# Editing a minibinder against dephospho-CoA kinase

The target is dephospho-CoA kinase, the enzyme that completes coenzyme A synthesis. The site is a largely helical surface near the end of the chain shown, mixing hydrophobic side chains with a few charged ones.

Target sequence: MDVALTEWQPHWATDFAALAERITNAAGARIVRVDHIGSTSVPGMAAKDVIDVQVIVRNLPDPELADGLLAAGFTRSPGAHELRDHVPESWRGDPGAWDKAVFRPPAGTRPGNVHVRVAGRPNERYALLFRDFLTDDRGACASWALFKRRLALAAPDLPTYGQIKDPASDILMAAAERWATATGWQPPDPLPA

Starting binder: MEKELSNLLSVEKFIKILKTILEYVKEKDFDKEFREYLRDKFKKLAKKYGNTDVEEFDKLFED

This is the structural model for those sequences.
């Protein structure tokens, strides 16, 4: 079992910025926004040494975006689990609202996951709220980091790790939604123009 | 290495994480429904991956 967590690294922000620039150069005309997300975006959070990037587009599929990224050496992630985010049990709408596309940076470069999501959909909000809540609430951040470390030691493989982590993250995110209401947190406007 | 694969996620590990979150939630005065949601979600995970009696899990969350 190869779930390895690294203590938070200050250079992860610089790594994100470089990757975001490559993405923007490759497909910028199609992109509404590029966000640093996931555990590497939260100061102090232990994480796999893999940069998670959220690329916001107006619609999926977006063949011009895909062509641009592929021409720049990114590869498309082909698995069925790479076409839709985890749908929380509390979700009562169309599960298709959680659809995404996933790309990987060119082989031999900084490892990353490029999650392409549609502006204004719940998976965009989920990722941003996760980052901002855990950045603000250090107790929740510490609790989540400890959970992940213990899960990584206990889980027999990466699929099992993910199967447990996903519903556990919904618990965390229920608290994050309460935090968002209390503080007035809002995601960026999805289509500002 | 470990006794059984299904025991990799002991109830104690889930309790440590859940108590931290529940204590945070109590500070925010979250309602009973949310607390039951947390309990039920962790019980389901513990049963599936910890091979642990869920009644024993309930005892660990008694106040």
């Amino acid at each position: 079992m190869d779930v390895a967590l690294t203590e938070w690294q200050p250079h992860w922000a610089t790594d994100f910025a470089a990757l975001a620039e490559r993405i923007t150069n490759a497909a910028g005309a199609r992109i509404v926004r590029v966000d640093h997300i996931g555990s590497t975006s939260v100061p102090g959070m232990a994480a796999k040494d893999v940069i998670d990037v959220q690329v916001i587009v107006r619609n999926l599929p977006d063949p011009e975006l895909a062509d641009g990224l592929l021409a720049a050496g990114f590869t498309r992630s082909p698995g069925a689990h790479e076409l839709r985010d985890h749908v929380p049990e509390s979700w009562r709408g169309d599960p298709g609202a959680w659809d995404k596309a996933v790309f990987r940076p060119p082989a031999g470069t900084r490892p990353g996951n490029v999650h392409v999501r549609v502006a204004g959909r719940p998976n965009e909000r989920y990722a941003l709220l996760f980052r901002d809540f855990l950045t603000d609430d250090r107790g929740a951040c510490a609790s989540w980091a400890l959970f992940k470390r213990r899960l990584a030691l206990a889980a027999p493989d990466l699929p099992t790790y993910g199967q447990i982590k996903d519903p556990a993250s919904d618990i965390l995110m229920a608290a994050a939604e309460r935090w968002a209401t209390a503080t007035g947190w809002q995601p960026p406007d999805p289509l500002p123009a | 290495m470990e006794k059984e694969l299904s025991n990799l996620l002991s109830v104690e590990k889930f309790i440590k994480i859940l108590k931290t979150i529940l204590e945070y939630v109590k500070e925010k005065d979250f309602d009973k429904e949310f607390r039951e949601y947390l309990r039920d979600k962790f019980k389901k995970l513990a049963k599936k991956y910890g091979n642990t009696d869920v009644e024993e899990f309930d005892k660990l969350f008694e106040d």

All structures here are computed models, and all binding outcomes are predictions drawn from them, not measurements. Each step edits the best design so far, called the parent. Residues numbered up to 63 belong to the binder, and higher numbers to the target.

## Helices 2 and 3 and nearby loops

Step 1. The binder's loop residue Phe30 rests against the target's Ala175 and Arg178, while Lys44 in helix 3 has no lasting contact. Say we introduce Phe30Leu/Lys44Tyr. Is the prediction a gain, a loss or no real change in binding?

Result: A loss. The variant cannot be placed reliably on the target. Leucine may cover less surface than the ring, but either edit could be responsible.

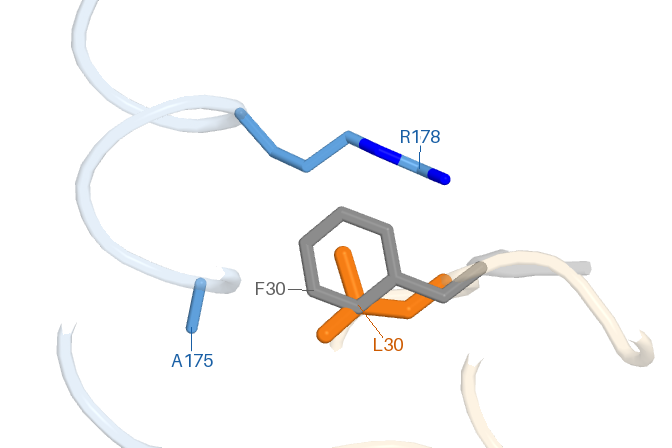
Phe30Leu, laid onto the parent's pose near Ala175 and Arg178, with the old side chain gray, the new one orange and target residues blue. Throughout, dashed lines are the polar contacts of just the one model drawn; the discussion ignores those that don't recur across predictions.

Step 2. In helix 2, Lys13 grazes the target's Ala154 and Ile17 lies against Phe147. How is Lys13Arg/Ile17Arg predicted to bind compared with the parent?

Result: More weakly, with no dependable pose. Arg17 is the likelier culprit, since it brings charge to a hydrophobic contact near the target's Arg150.

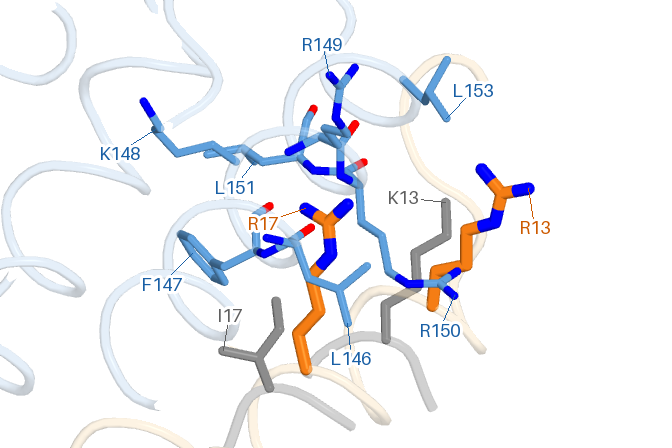
Lys13Arg/Ile17Arg, laid onto the parent's pose near Phe147, Arg150 and Leu151.

Step 3. In helix 3, Phe34 covers the target's Ala174 and Ala175, and Lys48 brushes Gln163. True or false: Phe34Tyr/Lys48Met boosts predicted affinity.

Result: False; it goes down, and the binding mode becomes uncertain. Alanine side chains offer a hydroxyl no partner, which may count against Tyr34, though Met48 could also contribute.

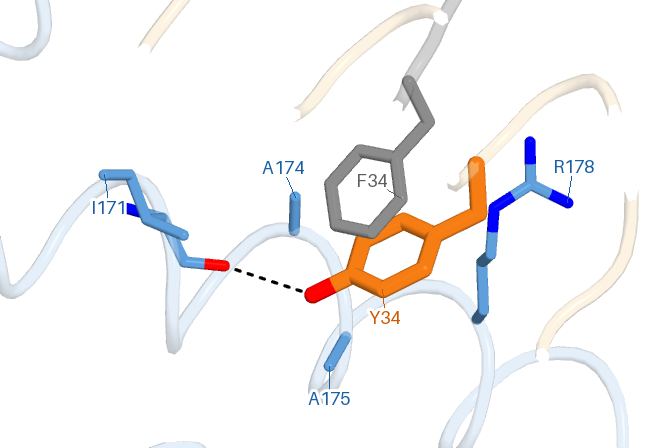
Phe34Tyr beside Ile171, Ala174, Ala175 and Arg178.

Step 4. Leu8, in a loop, touches the target's Pro156. Tyr49, in helix 3, lies against Thr160 and Ile164 and hydrogen-bonds to Gln163. Does Leu8Tyr/Tyr49Asp lose predicted affinity?

Result: Yes, and no reliable complex emerges. A short, charged aspartate is probably a poor substitute for a ring on Ile164, but the bulkier Tyr8 may share the blame.

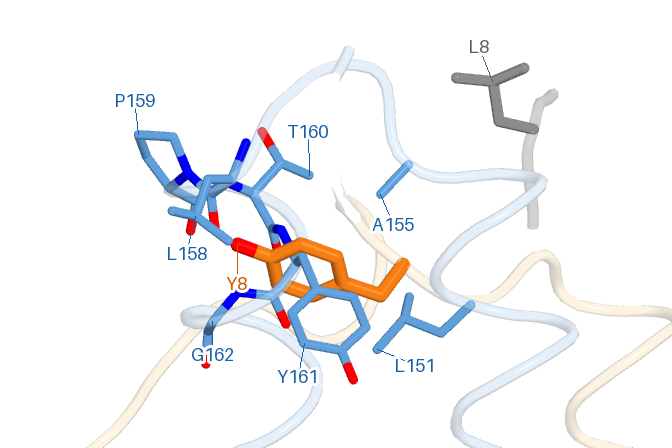
Leu8Tyr, laid onto the parent's pose near Ala155, Pro159 and Thr160.

Step 5. Leu5, in helix 1, has no steady target contact, and Tyr49 still meets Thr160, Gln163 and Ile164. Say whether Leu5Ala/Tyr49Leu raises predicted binding.

Result: It doesn't; it lowers it, leaving the pose unresolved. Leucine lacks tyrosine's reach and hydroxyl, so hydrophobicity alone may be insufficient here. The effect of Ala5 cannot be separated out.

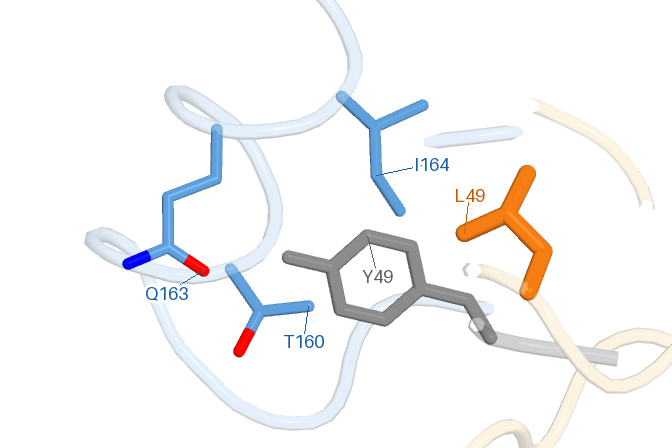
Tyr49Leu, laid onto the parent's pose near Thr160, Gln163 and Ile164.

Step 6. Say we make Phe34Val alone, replacing the ring over the target's Ala174 and Ala175. Does predicted binding rise, fall or hold?

Result: It falls, and the model finds no convincing placement. Valine is short and less comfortable in a helix. Together with step 3, this suggests that a large, wholly nonpolar side chain suits the flat alanine patch.

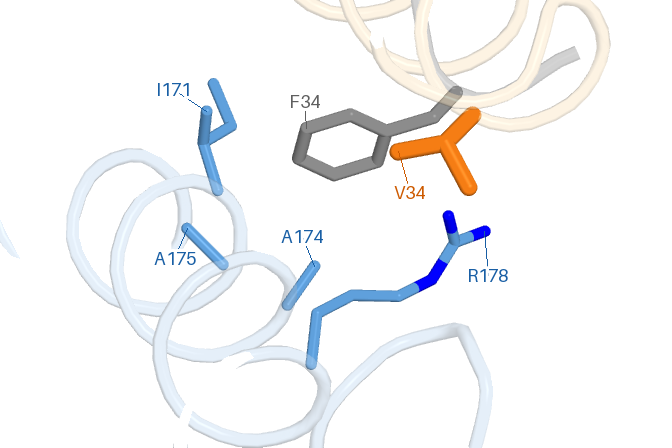
Phe34Val, laid onto the parent's pose near Ile171, Ala174, Ala175 and Arg178.

## Around Ile171 and Ile164

Step 7. Phe42, in helix 3, presses against the target's Ile171. How is Phe42Leu predicted to bind compared with the parent?

Result: Far more tightly, and it becomes the parent. Leu42 keeps the Ile171 contact, while Phe30 loses Ala175. The contacts do not explain the gain; perhaps a smaller side chain lets the helices settle better.

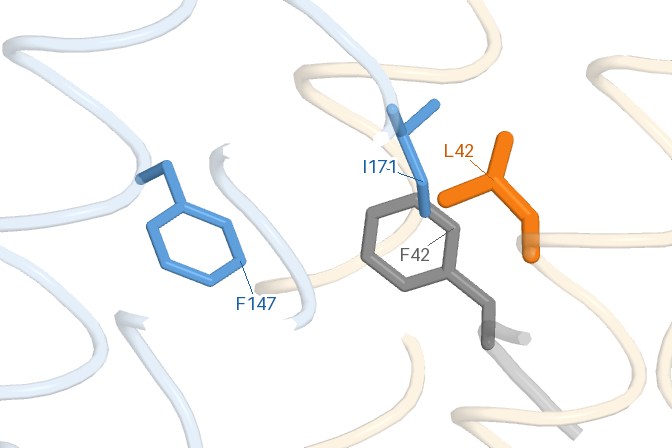
Phe42Leu beside Phe147 and Ile171.

Step 8. In helix 2, Phe14 touches the target's Ile164, and the Lys16–Arg150 contact is a backbone hydrogen bond. True or false: Phe14Val/Lys16Gln improves predicted affinity.

Result: False; it stays about level, and the parent is kept. Val14 loses Ile164, while Gln16 retains the hydrogen bond. Elsewhere, Leu8 reaches Thr160 and Lys44 forms a salt bridge with Glu89, possibly offsetting the lost contact.

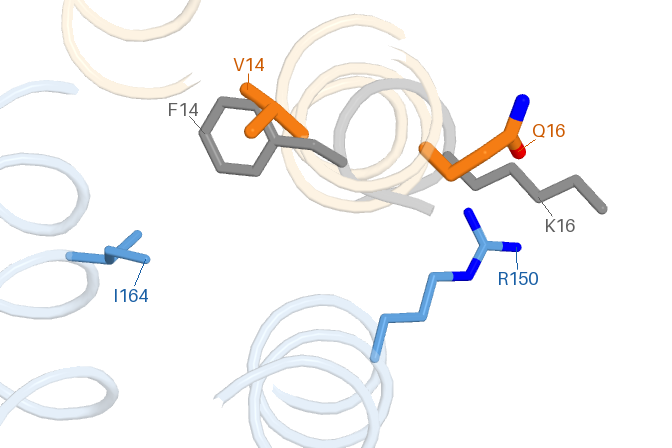
Phe14Val/Lys16Gln with Arg150 and Ile164.

Step 9. Leu42 sits against the target's Ile171, and Tyr49 against Ile164. Does Leu42Asn/Tyr49Asn lose predicted affinity?

Result: Yes, heavily, and no trustworthy pose remains. Both edits put small polar amides against isoleucines, probably sacrificing hydrophobic burial. Their separate costs are unknown.

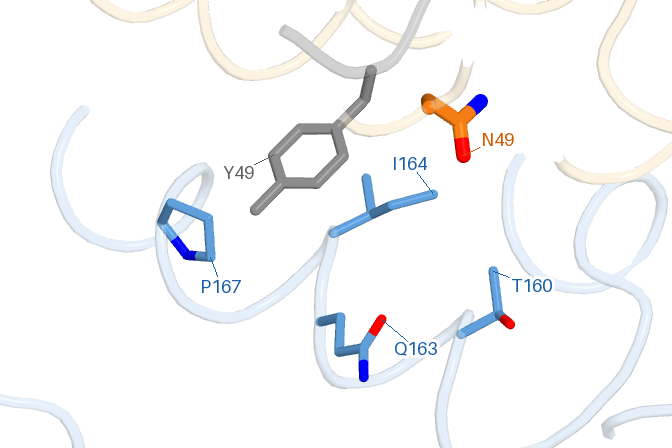
Tyr49Asn beside Thr160, Gln163, Ile164 and Pro167.

Step 10. The loop residue Leu9 contacts the target's Ala154 and Ile164, while Leu38 in helix 3 just reaches Ile171 and Ala174. Say whether Leu9His/Leu38Ile raises predicted binding.

Result: It doesn't; it lowers it sharply, with no settled pose. Histidine may be too polar for this patch, and the branching of isoleucine could disturb helix 3.

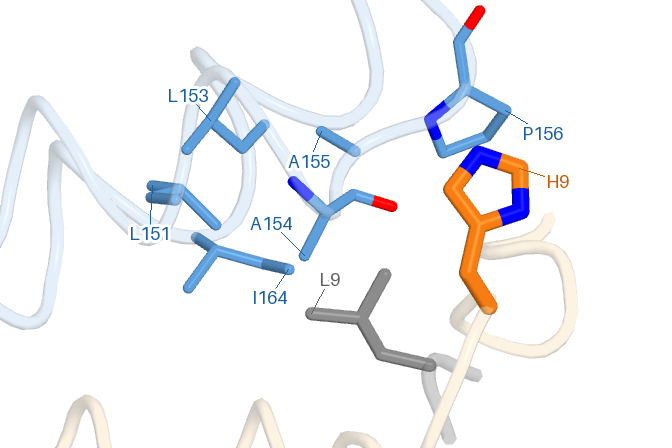
Leu9His, laid onto the parent's pose near Ala154, Ala155, Pro156 and Ile164.

## The Phe147 and Arg150 face and its flanks

Step 11. In helix 2, Lys16 has its backbone hydrogen bond with the target's Arg150. Thr20 has one with Ser143 and also touches Leu146, Phe147 and Arg150. Say we introduce Lys16Phe/Thr20Pro. Is the prediction a gain, a loss or no real change?

Result: A gain, and both edits carry forward. The hydrogen bonds survive, Phe16 lies against Arg150, and Pro20 nestles against Ser143, Leu146 and Arg150. Ile17 gains Ala154, Leu18 gains Phe147 and Ile21 gains Trp144, although Leu9 loosens from Ala154 and Ile164. An aromatic ring plausibly suits arginine better than another positive charge, and proline may reseat the helix, but neither edit is tested alone.

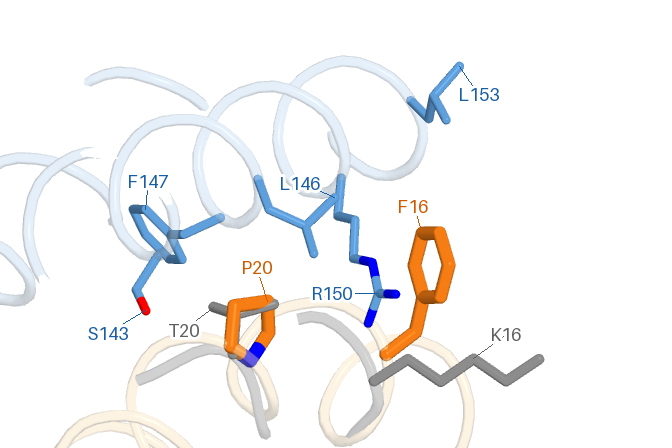
Lys16Phe/Thr20Pro beside Ser143, Leu146, Phe147 and Arg150.

Step 12. Pro20 sits against the target's Ser143, Leu146 and Arg150, and the loop residue Asp31 forms a salt bridge with Arg178. How is Pro20Glu/Asp31Gln predicted to bind compared with the parent?

Result: Far more weakly, with no reliable placement. Glutamate may be too long and charged for the close fit at position 20, and neutral glutamine cannot form the salt bridge. Either could matter.

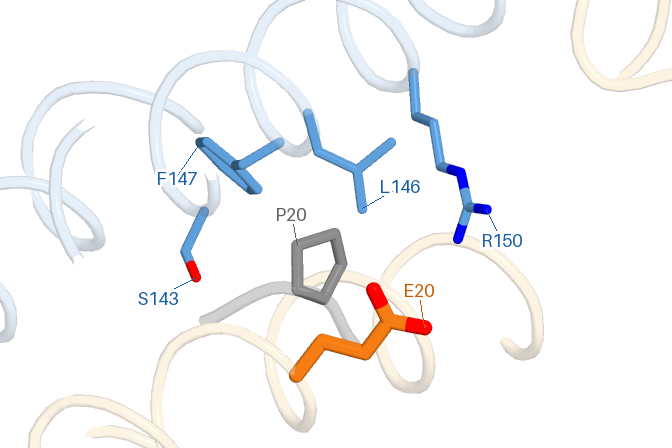
Pro20Glu beside Ser143, Leu146, Phe147 and Arg150.

Step 13. Leu9 now only skims the target's Ala154 and Ile164, and Asp63, at the binder's end, has no steady contact. True or false: Leu9Phe/Asp63Glu boosts predicted affinity.

Result: True, and this variant becomes the parent. Phe9 rests on Ala154, Ala155 and Ile164, while Glu63 stays unengaged. The larger nonpolar ring probably fills space that leucine leaves, though the pairing prevents firm credit.

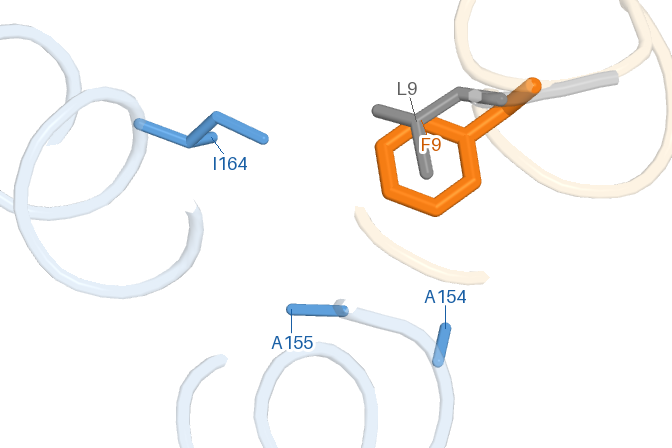
Leu9Phe beside Ala154, Ala155 and Ile164.

Step 14. Ile21, in helix 2, lies against the target's Trp144 and Phe147. Does Ile21Leu lose predicted affinity?

Result: No, it is roughly preserved, and the parent stays. Leu21 keeps both contacts and adds Leu172 without clear benefit. This hydrophobic spot seems to accept either shape.

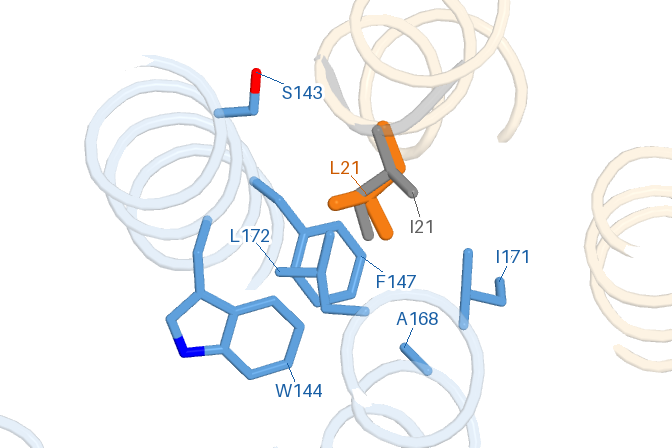
Ile21Leu beside Trp144, Phe147 and Leu172.

## Polar positions around the interface

Step 15. Lys19, in helix 2, grazes the target's Arg150, and Lys41, in helix 3, leans on Ile171. Say whether Lys19Glu/Lys41Ile raises predicted binding.

Result: It doesn't; it lowers it. Glu19 forms a salt bridge with Arg150, Ile41 touches Asp170 and Ile171, and Phe30 regains Ala175. However, Phe14 loses Ile164 and Leu45 loses Ala168, suggesting that the binder shifts unfavorably.

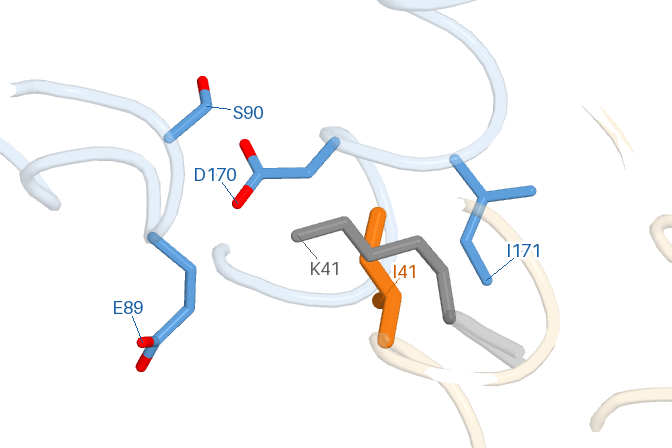
Lys41Ile beside Glu89, Ser90, Asp170 and Ile171.

Step 16. Say we combine Lys19Glu/Ile21Leu, changing the lysine that grazes the target's Arg150 and the isoleucine against Trp144 and Phe147. Does predicted binding rise, fall or hold?

Result: It roughly holds, so neither edit is kept. The Arg150 salt bridge and the Leu172 contact both appear. Since Ile21Leu alone is neutral, the bridge apparently adds little, perhaps because water competes for those charges.

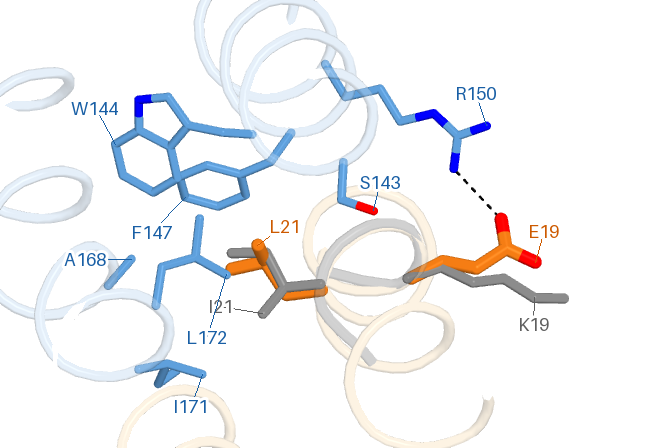
Lys19Glu/Ile21Leu with Trp144, Phe147, Arg150 and Leu172.

Step 17. Lys41 leans on the target's Ile171. How is Lys41Ile alone predicted to bind compared with the parent?

Result: More weakly, so this edit probably explains step 15 too. Ile41 keeps Ile171 and Tyr37 gains Ala174, but Phe14 again loses Ile164. Lysine may suit this edge because its carbon chain can cover Ile171 while its charge stays near the target's acidic Glu89 and Asp170.

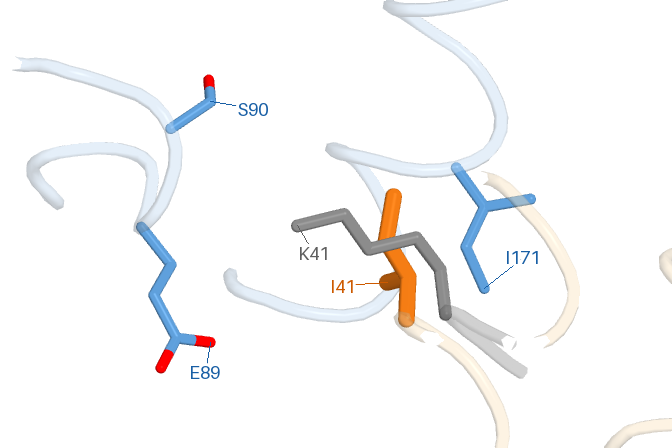
Lys41Ile beside Glu89, Ser90 and Ile171.

Step 18. Neither Ser6, in helix 1, nor Thr52, in a loop, has a steady target contact. True or false: Ser6Lys/Thr52Val improves predicted affinity.

Result: True, and both edits are kept. Neither new side chain engages the target, though Leu8 gains Thr160. The contacts explain little, so the effect may come through the binder's own fold.

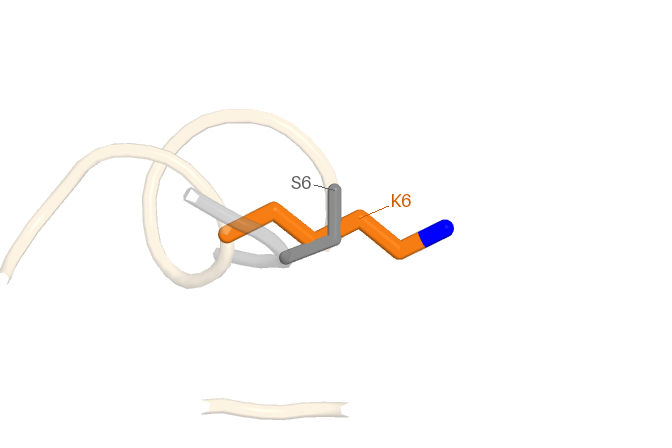
Ser6Lys, with no target residue close enough to be drawn.

## The whole interface

The best design is the variant from step 18, carrying Ser6Lys/Leu9Phe/Lys16Phe/Thr20Pro/Phe42Leu/Thr52Val/Asp63Glu. It is predicted to bind far better than the starting binder, and its interface is modelled with confidence.

Final sequence: MEKELKNLFSVEKFIFILKPILEYVKEKDFDKEFREYLRDKLKKLAKKYGNVDVEEFDKLFEE

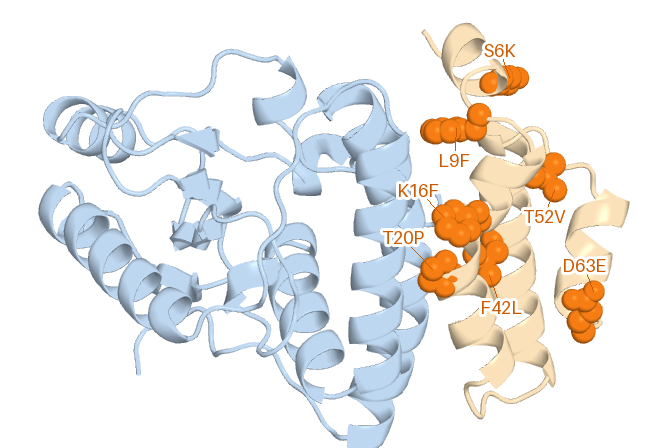
The final complex, with the target pale blue, the binder pale orange and side chains that differ from the start shown as orange spheres.

## What this target wants from a binder

The predictions favor a broad hydrophobic contact with polar edges. Along binder helix 2, they favor Phe16 against the target's Arg150, a nonpolar Ile17 on Phe147, compact Pro20 near Ser143, and isoleucine or leucine at 21 against Trp144. Nearby, Phe9 covers Ala154, Ala155 and Ile164.

Along helix 3, they favor phenylalanine at 34 over Ala174 and Ala175, lysine at 41, and leucine rather than phenylalanine at 42 against Ile171. Leu45 covers Pro167 and Ala168, and Tyr49 combines a ring on Ile164 with a hydrogen bond to Gln163. At the edges, the binder's Tyr24 and Lys28 engage Asp137, and its Asp31 pairs with Arg178.

The predictions argue against valine at 34 and isoleucine at 41. On the weaker evidence of paired edits, they also discourage replacing Tyr49, neutralizing Asp31, or putting arginine at 17, glutamate at 20, histidine at 9 or asparagine at 42. An added contact or salt bridge does not by itself improve predicted binding; the fit of the whole binder appears to matter more.